# Nanobody replacements against a Bacteroidota acylphosphatase

Target, acylphosphatase: MRKSFNIIVAGKVQGVWFRSSTLRKASDLTIVGWVRNCENGNVEIHAEGEEMDLELFVEWCKVGPELARVDDITVSEAKEVRCDDFLIANKSIG

Starting nanobody: EVQLVESGGGLVQPGGSLRLSCAASGRTSSIYNMAWFRQAPGQEREFVAGIWLSVGKNLYADSVRGRFTNSRDNSKNTLYLQMNSLRAEDTAVYYCAARTDKYSISVRNPKALDYWGQGTLVTVSS

A model of the two together, with the target as the first chain:
């Protein structure tokens, strides 16, 4: 079953290779969407894929890359945008 | 269904230590997250420490980081909170809580926890 999630990652998560590591993990799990740094210090992710693959992706987000300290994540259902790939985003990418 | 029972609270002097226990029973194999919260009189319940069991990761509030340590005994389905260097502001009723849904809402939000114990009182006073 295909789903779309919005994932907010809090902690020491910027400047630690989080976004590039997210791209790699998304590719491994056939997940499309985007990842961006937020002004408040969080990382925001939009992820679309099969439910079981998204489950594994969320589990990875709880840990993140070695240099990160993930303190919390918030997962909510998101509207499908039908992305073609997984990209690092700012506010708007097509 | 899951039942949680806290123990180990008591009276302790500042700088002292206590170890809290949270024994889980019932459908414990369905637990994905556990957490400790505390509530002092007249205050809102606040997050203290938690664990994402699927990845074995402990999480801490900034106010207790370095002083409190979560650990779990998988054979007894028991979560422990070792509290060291206790201060007067640590005085509160401590609650154990658990979540059984895989798709996490933050363990720091008490509305995201499905099951709660009745609490154990910790008093830090000379």
């Amino acid at each position: 079953m295909r789903k779309s999630f919005n994932i907010i990652v809090a902690g020491k998560v910027q400047g630690v290779w989080f976004r590039s590591s997210t791209l790699r993990k998304a590719s491994d799990l056939t997940i499309v969407g985007w990842v961006r740094n937020c002004e408040n210090g969080n990382v925001e992710i939009h992820a679309e894929g099969e439910e079981m693959d998204l489950e594994l992706f969320v589990e990875w987000c709880k840990v993140g890359p070695e240099l990160a300290r993930v303190d919390d994540i918030t997962v909510s259902e998101a509207k499908e945008v039908r992305c073609d790939d997984f990209l690092i985003a700012n506010k708007s990418i097509g | 269904e899951v039942q949680l029972v806290e123990s180990g609270g008591g009276l302790v002097q500042p700088g002292g230590s206590l170890r809290l226990s949270c024994a889980a029973s019932g459908r414990t194999s369905s637990i994905y997250n556990m957490a400790w919260f505390r509530q002092a009189p007249g205050q809102e319940r606040e997050f203290v420490a938690g664990i994402w069991l699927s990845v074995g990761k402990n999480l801490y509030a900034d106010s207790v980081r370095g002083r409190f340590t979560n650990s779990r005994d998988n054979s007894k389905n028991t979560l422990y909170l070792q509290m060291n260097s206790l201060r007067a502001e640590d005085t509160a009723v401590y609650y154990c809580a658990a979540r059984t849904d895989k798709y996490s809402i933050s363990v720091r939000n008490p509305k995201a926890l499905d099951y709660w114990g009745q609490g154990t009182l910790v008093t830090v006073s000379s």

The site on the target combines a helical surface (E55, V58, E59, K62, V63) with strand residues F5 and R69 through V75. The nanobody meets it mainly through CDR2 and CDR3. Numbering is sequential along each chain, with no antibody scheme applied.

All structures and binding effects here are predicted by computation, and none is measured. Each step changes the nanobody and is compared with the incumbent, the best design so far.

## S54→R

Q: What follows when serine 54 in CDR2 becomes arginine?

A: Computed binding goes down. The serine hydrogen-bonds to target E59, whereas the variant has no reliable placement. Arginine could pair with that glutamate, but its length and the positive charge of nearby target K62 may count against it.

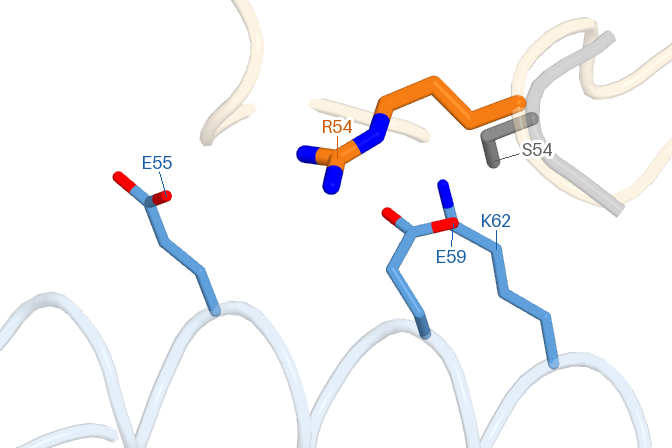
S54→R near target E55, E59 and K62, with the old side chain gray, the new one orange and target residues blue. The close-ups each come from a single predicted structure, whose polar contacts are dashed; a bond that most other predictions lack is treated as absent in the text.

## V55→D

Q: How does aspartate fare in place of this CDR2 valine?

A: It lowers computed binding. The valine rests against target K62 and V63, and without it the complex is uncertain. Aspartate probably sacrifices nonpolar contact while bringing negative charge close to target E59.

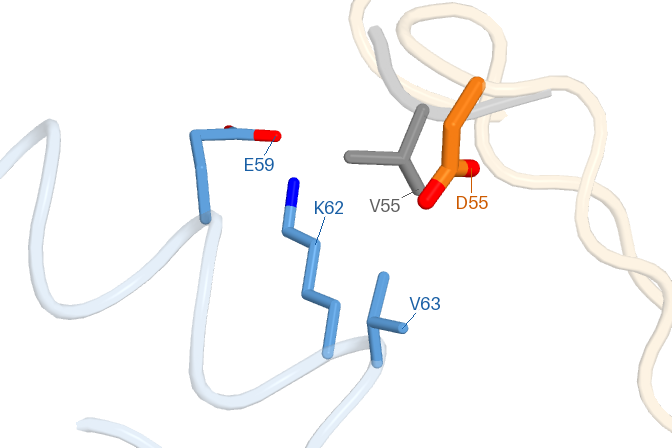
V55→D beside target E59, K62 and V63.

## S106→I

Q: What does isoleucine do at position 106 in CDR3?

A: Computed binding falls. Serine forms a hydrogen bond with target D72, which isoleucine's side chain cannot make. No dependable pose emerges, and crowding against the target strand is one possible cause.

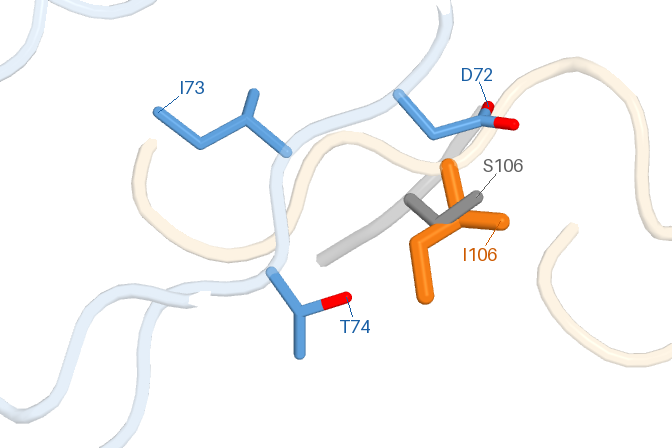
S106→I with target D72, I73 and T74.

## Y103→F

Q: What happens when this CDR3 tyrosine loses its hydroxyl?

A: Computed binding holds about level. Phenylalanine gives up the hydrogen bond to target E51 but still lies against target F5 and E55, suggesting that the ring matters more than the hydroxyl. The incumbent keeps its tyrosine.

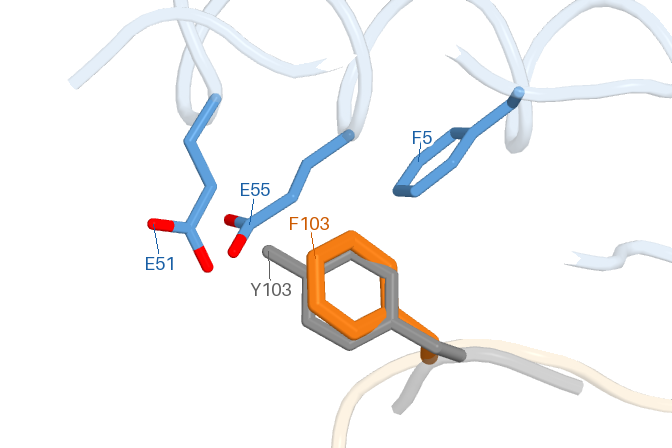
Y103→F among target F5, E51 and E55.

## S106→F

Q: How does an aromatic ring at 106 compare with serine?

A: Computed binding drops. Phenylalanine removes the hydroxyl that bonds to target D72 and adds considerable bulk. The variant cannot be placed with confidence, perhaps because the ring lacks room.

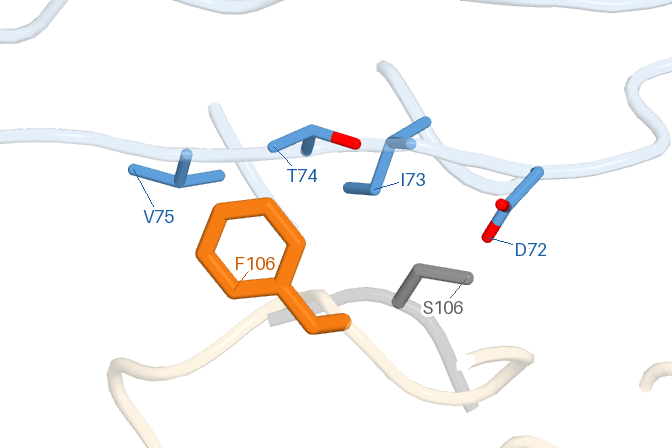
S106→F laid onto the earlier design's pose, with target D72, I73, T74 and V75.

## S106→L

Q: And what of leucine at the same position?

A: Here too computed binding goes down. Serine's bond to target D72 is unavailable and the docking is unclear. Leucine branches farther from the backbone than isoleucine, so size or nonpolar character seems a likelier problem than the branch point.

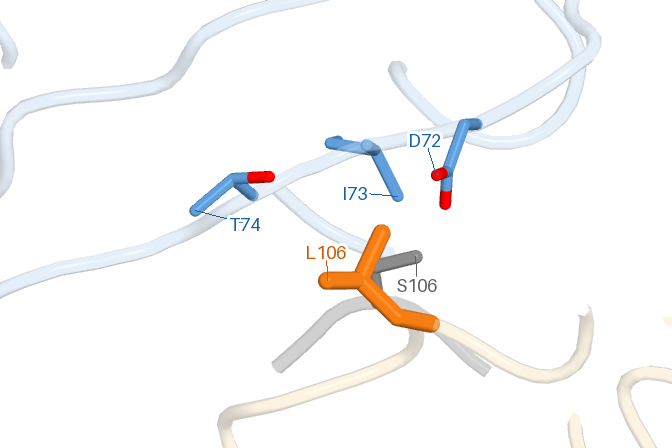
S106→L next to target D72, I73 and T74.

## L59→I/V107→L

Q: What comes of pairing isoleucine at 59 in CDR2 with leucine at 107 in CDR3?

A: Computed binding goes up, and the pair enters the incumbent. Residue 59 still leans on target D71, and 107 still only grazes target D72. Elsewhere, nanobody Y103 gains contact with target V58 and loses its hydrogen bond to target E51. A subtle repacking may be responsible, but neither replacement can be credited alone.

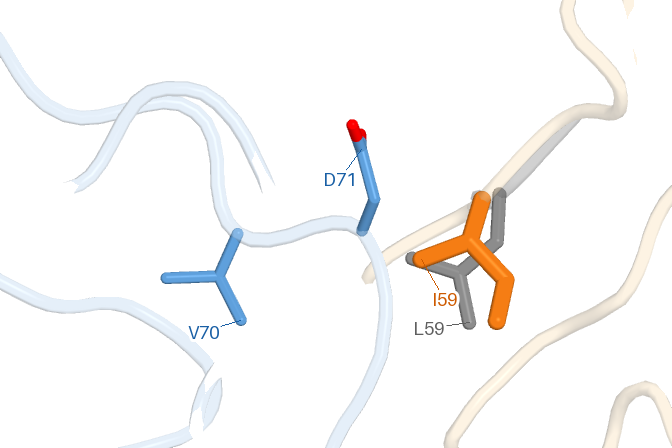
L59→I with target V70 and D71.

## I105→F

Q: What is the effect of phenylalanine at CDR3 position 105?

A: Computed binding falls sharply. Isoleucine only brushes target T74, yet the variant has no trustworthy pose. So light a contact does not explain the loss; the β-branched residue may help shape the loop.

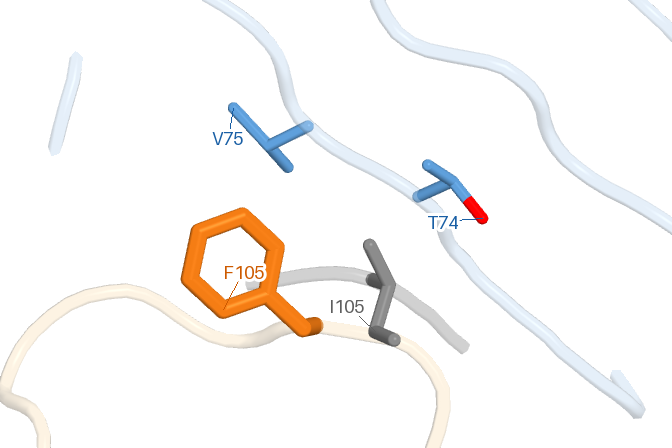
I105→F laid onto the earlier design's pose, near target T74 and V75.

## V55→I

Q: What does one extra carbon at nanobody position 55 do?

A: It leaves computed binding essentially unchanged. Valine touches target E59, K62 and V63, while isoleucine retains only K62. A similar nonpolar side chain appears tolerable, but the incumbent keeps valine.

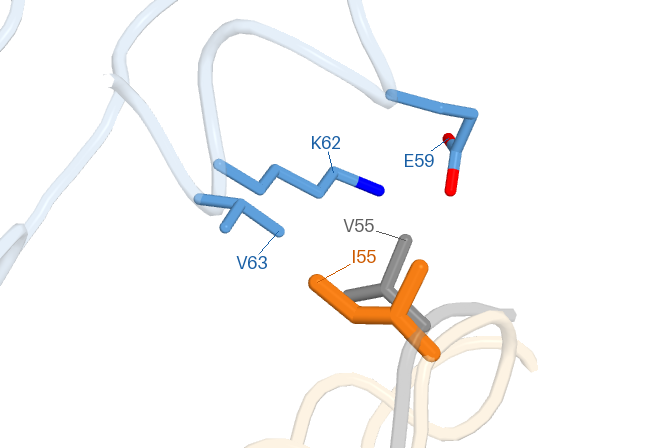
V55→I against target E59, K62 and V63.

## W52→Y

Q: How does tyrosine compare with tryptophan at CDR2 position 52?

A: Computed binding goes down steeply. Tryptophan reaches from helical K62 to strand residues V70, D72 and I73 on the target. Tyrosine yields no convincing complex, probably because its smaller ring cannot cover that span.

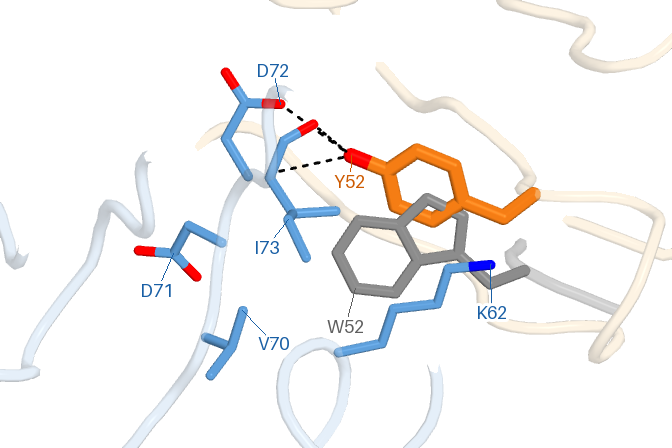
W52→Y amid target K62, V70, D71, D72 and I73.

## S106→G

Q: What happens when position 106 has no side chain?

A: Computed binding rises, and glycine is carried forward. Serine's hydrogen bond to target D72 gives way to a backbone bond to target T74. Nanobody L107 now bonds through its backbone to target D72, and S104 makes a backbone pairing with target V75. Framework D62 also gains a salt bridge to target R69.

Glycine probably lets CDR3 settle against the strand. Since it too lacks the hydroxyl, bulk is the better explanation for the isoleucine, phenylalanine and leucine results.

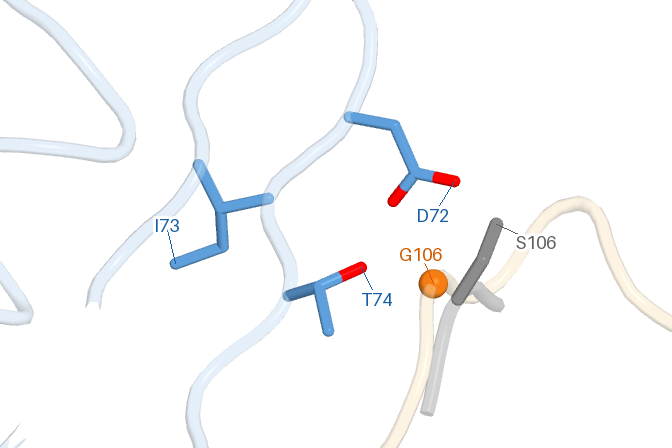
S106→G alongside target D72, I73 and T74.

## I59→P

Q: How does the nanobody respond to proline at 59?

A: With a large drop in computed binding. Isoleucine sits against target D71, while the proline variant has no settled position. Proline restricts the backbone and removes its amide hydrogen, which may distort the end of CDR2.

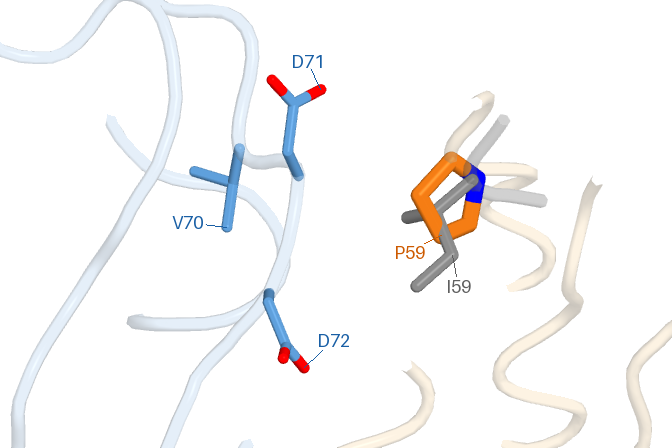
I59→P near target V70, D71 and D72.

## V55→Y/I59→N

Q: What results from tyrosine at 55 together with asparagine at 59?

A: Computed binding goes far down. The valine contacts target E59, K62 and V63, and the isoleucine contacts target D71; neither successor can be reliably located. Added bulk at 55 or added polarity at 59 could be at fault, and this step cannot separate them.

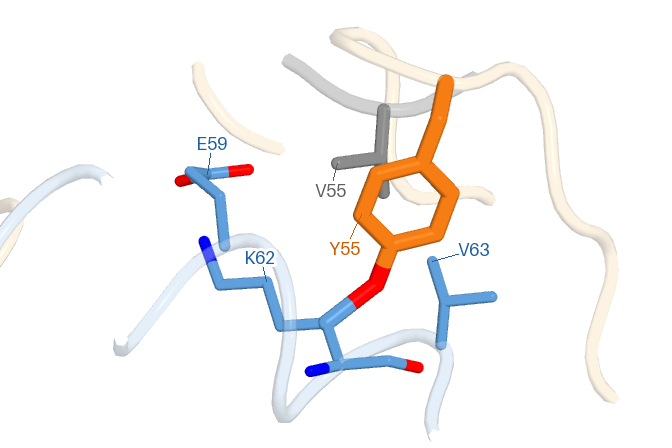
V55→Y with target E59, K62 and V63.

## L107→I

Q: What does swapping this CDR3 leucine for its isomer do?

A: It reduces computed binding greatly. The backbone hydrogen bond to target D72 survives, but nanobody W52 loses contact with target I73. Branching nearer the backbone may disturb the tryptophan's seating, though the contacts hardly account for so large a fall.

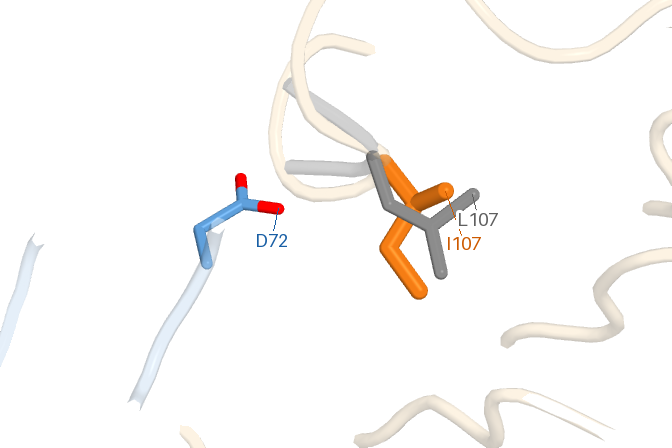
L107→I beside target D72.

## I105→T/R108→Y

Q: How do threonine at 105 and tyrosine at 108 fare together in CDR3?

A: Computed binding declines heavily. Isoleucine only skims target I73 and T74. Arginine lies along target D71 and D72, bonding to the backbone of the former and, through its own backbone, to the latter. The variant's pose is unresolved. Losing a positive charge beside these aspartates is a plausible cause, but threonine may contribute too.

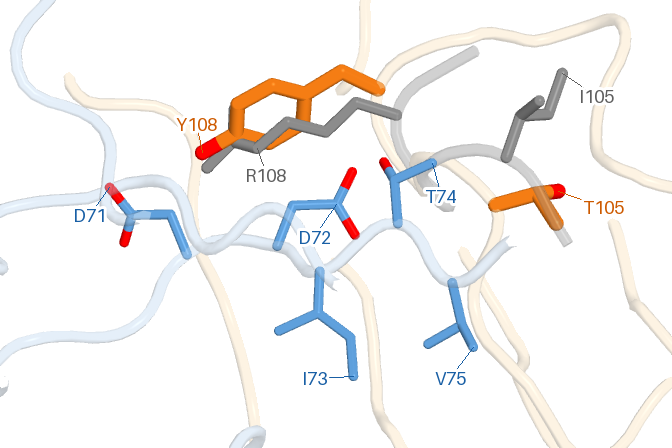
R108→Y and I105→T along target D71, D72, I73, T74 and V75.

## S54→D

Q: What does a negative charge at position 54 bring?

A: Computed binding climbs substantially, and aspartate joins the incumbent. Serine at this stage hydrogen-bonds to target E59 and K62; aspartate instead forms a salt bridge with K62. That pairing apparently outweighs both the like charge of E59 nearby and the loss of nanobody K57's bond to the target V70 backbone. It also fits arginine's opposite result here.

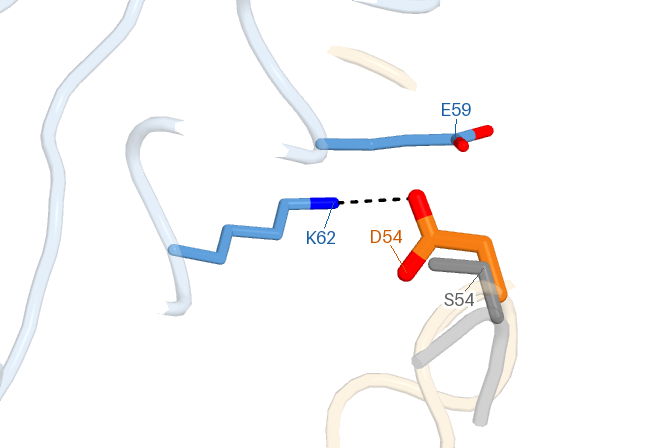
S54→D with target E59 and K62.

## V55→E

Q: What about glutamate one position along, at 55?

A: Computed binding goes down markedly. Valine lies against target E59 and K62, and the glutamate variant finds no credible arrangement. As with aspartate here, nonpolar contact is probably lost, and the new charge may now be repelled by nanobody D54 as well as target E59.

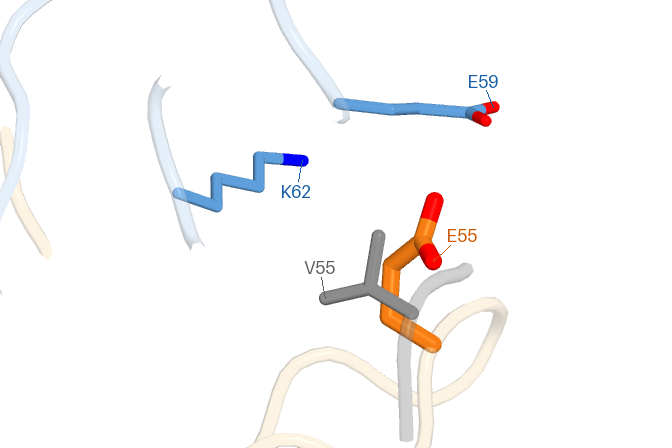
V55→E laid onto the earlier design's pose, with target E59 and K62.

## K57→W

Q: What happens when tryptophan takes over from lysine 57 in CDR2?

A: There is a steep fall in computed binding. Lysine donates a hydrogen bond to the backbone of target K62, while the variant's placement is doubtful. A rigid, neutral ring presumably cannot copy the reach of that flexible, charged chain.

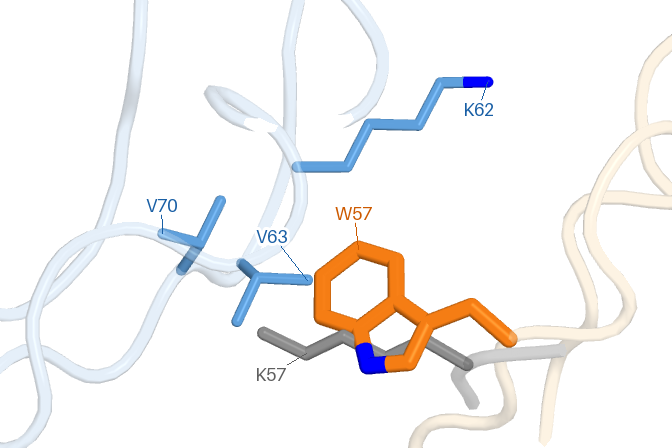
K57→W near target K62, V63 and V70.

## The resulting design

The best design overall carries S54→D/L59→I/S106→G/V107→L. Its computed binding is far above that of the starting nanobody, and its interface is predicted with confidence.

Final nanobody: EVQLVESGGGLVQPGGSLRLSCAASGRTSSIYNMAWFRQAPGQEREFVAGIWLDVGKNIYADSVRGRFTNSRDNSKNTLYLQMNSLRAEDTAVYYCAARTDKYSIGLRNPKALDYWGQGTLVTVSS

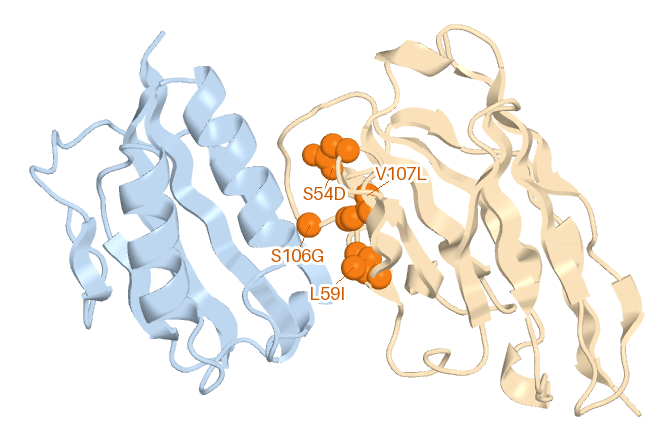
The whole final complex, with the target pale blue, the nanobody pale orange and side chains that differ from the start as orange spheres.

## What this target wants

At the helix, the predictions favor a CDR2 that surrounds target K62: tryptophan at 52 bridging to the strand, aspartate at 54 for the salt bridge, a compact nonpolar residue at 55 and lysine at 57 reaching the backbone. From CDR3, K102 pairs with target E55, and an aromatic ring at 103 covers target F5, V58 and V75, its hydroxyl apparently optional.

Along the strand, they favor backbone hydrogen bonds from nanobody residues 104 and 106 to 108, with glycine at 106, isoleucine at 105 and leucine at 107. Nanobody I59 and R108 lie against target D71 and D72, while framework D62 and R65 pair with target R69 and D71, respectively.

The predictions argue against bulk at 106, acids at 55, arginine at 54, proline at 59, tyrosine at 52, tryptophan at 57, phenylalanine at 105 and isoleucine at 107.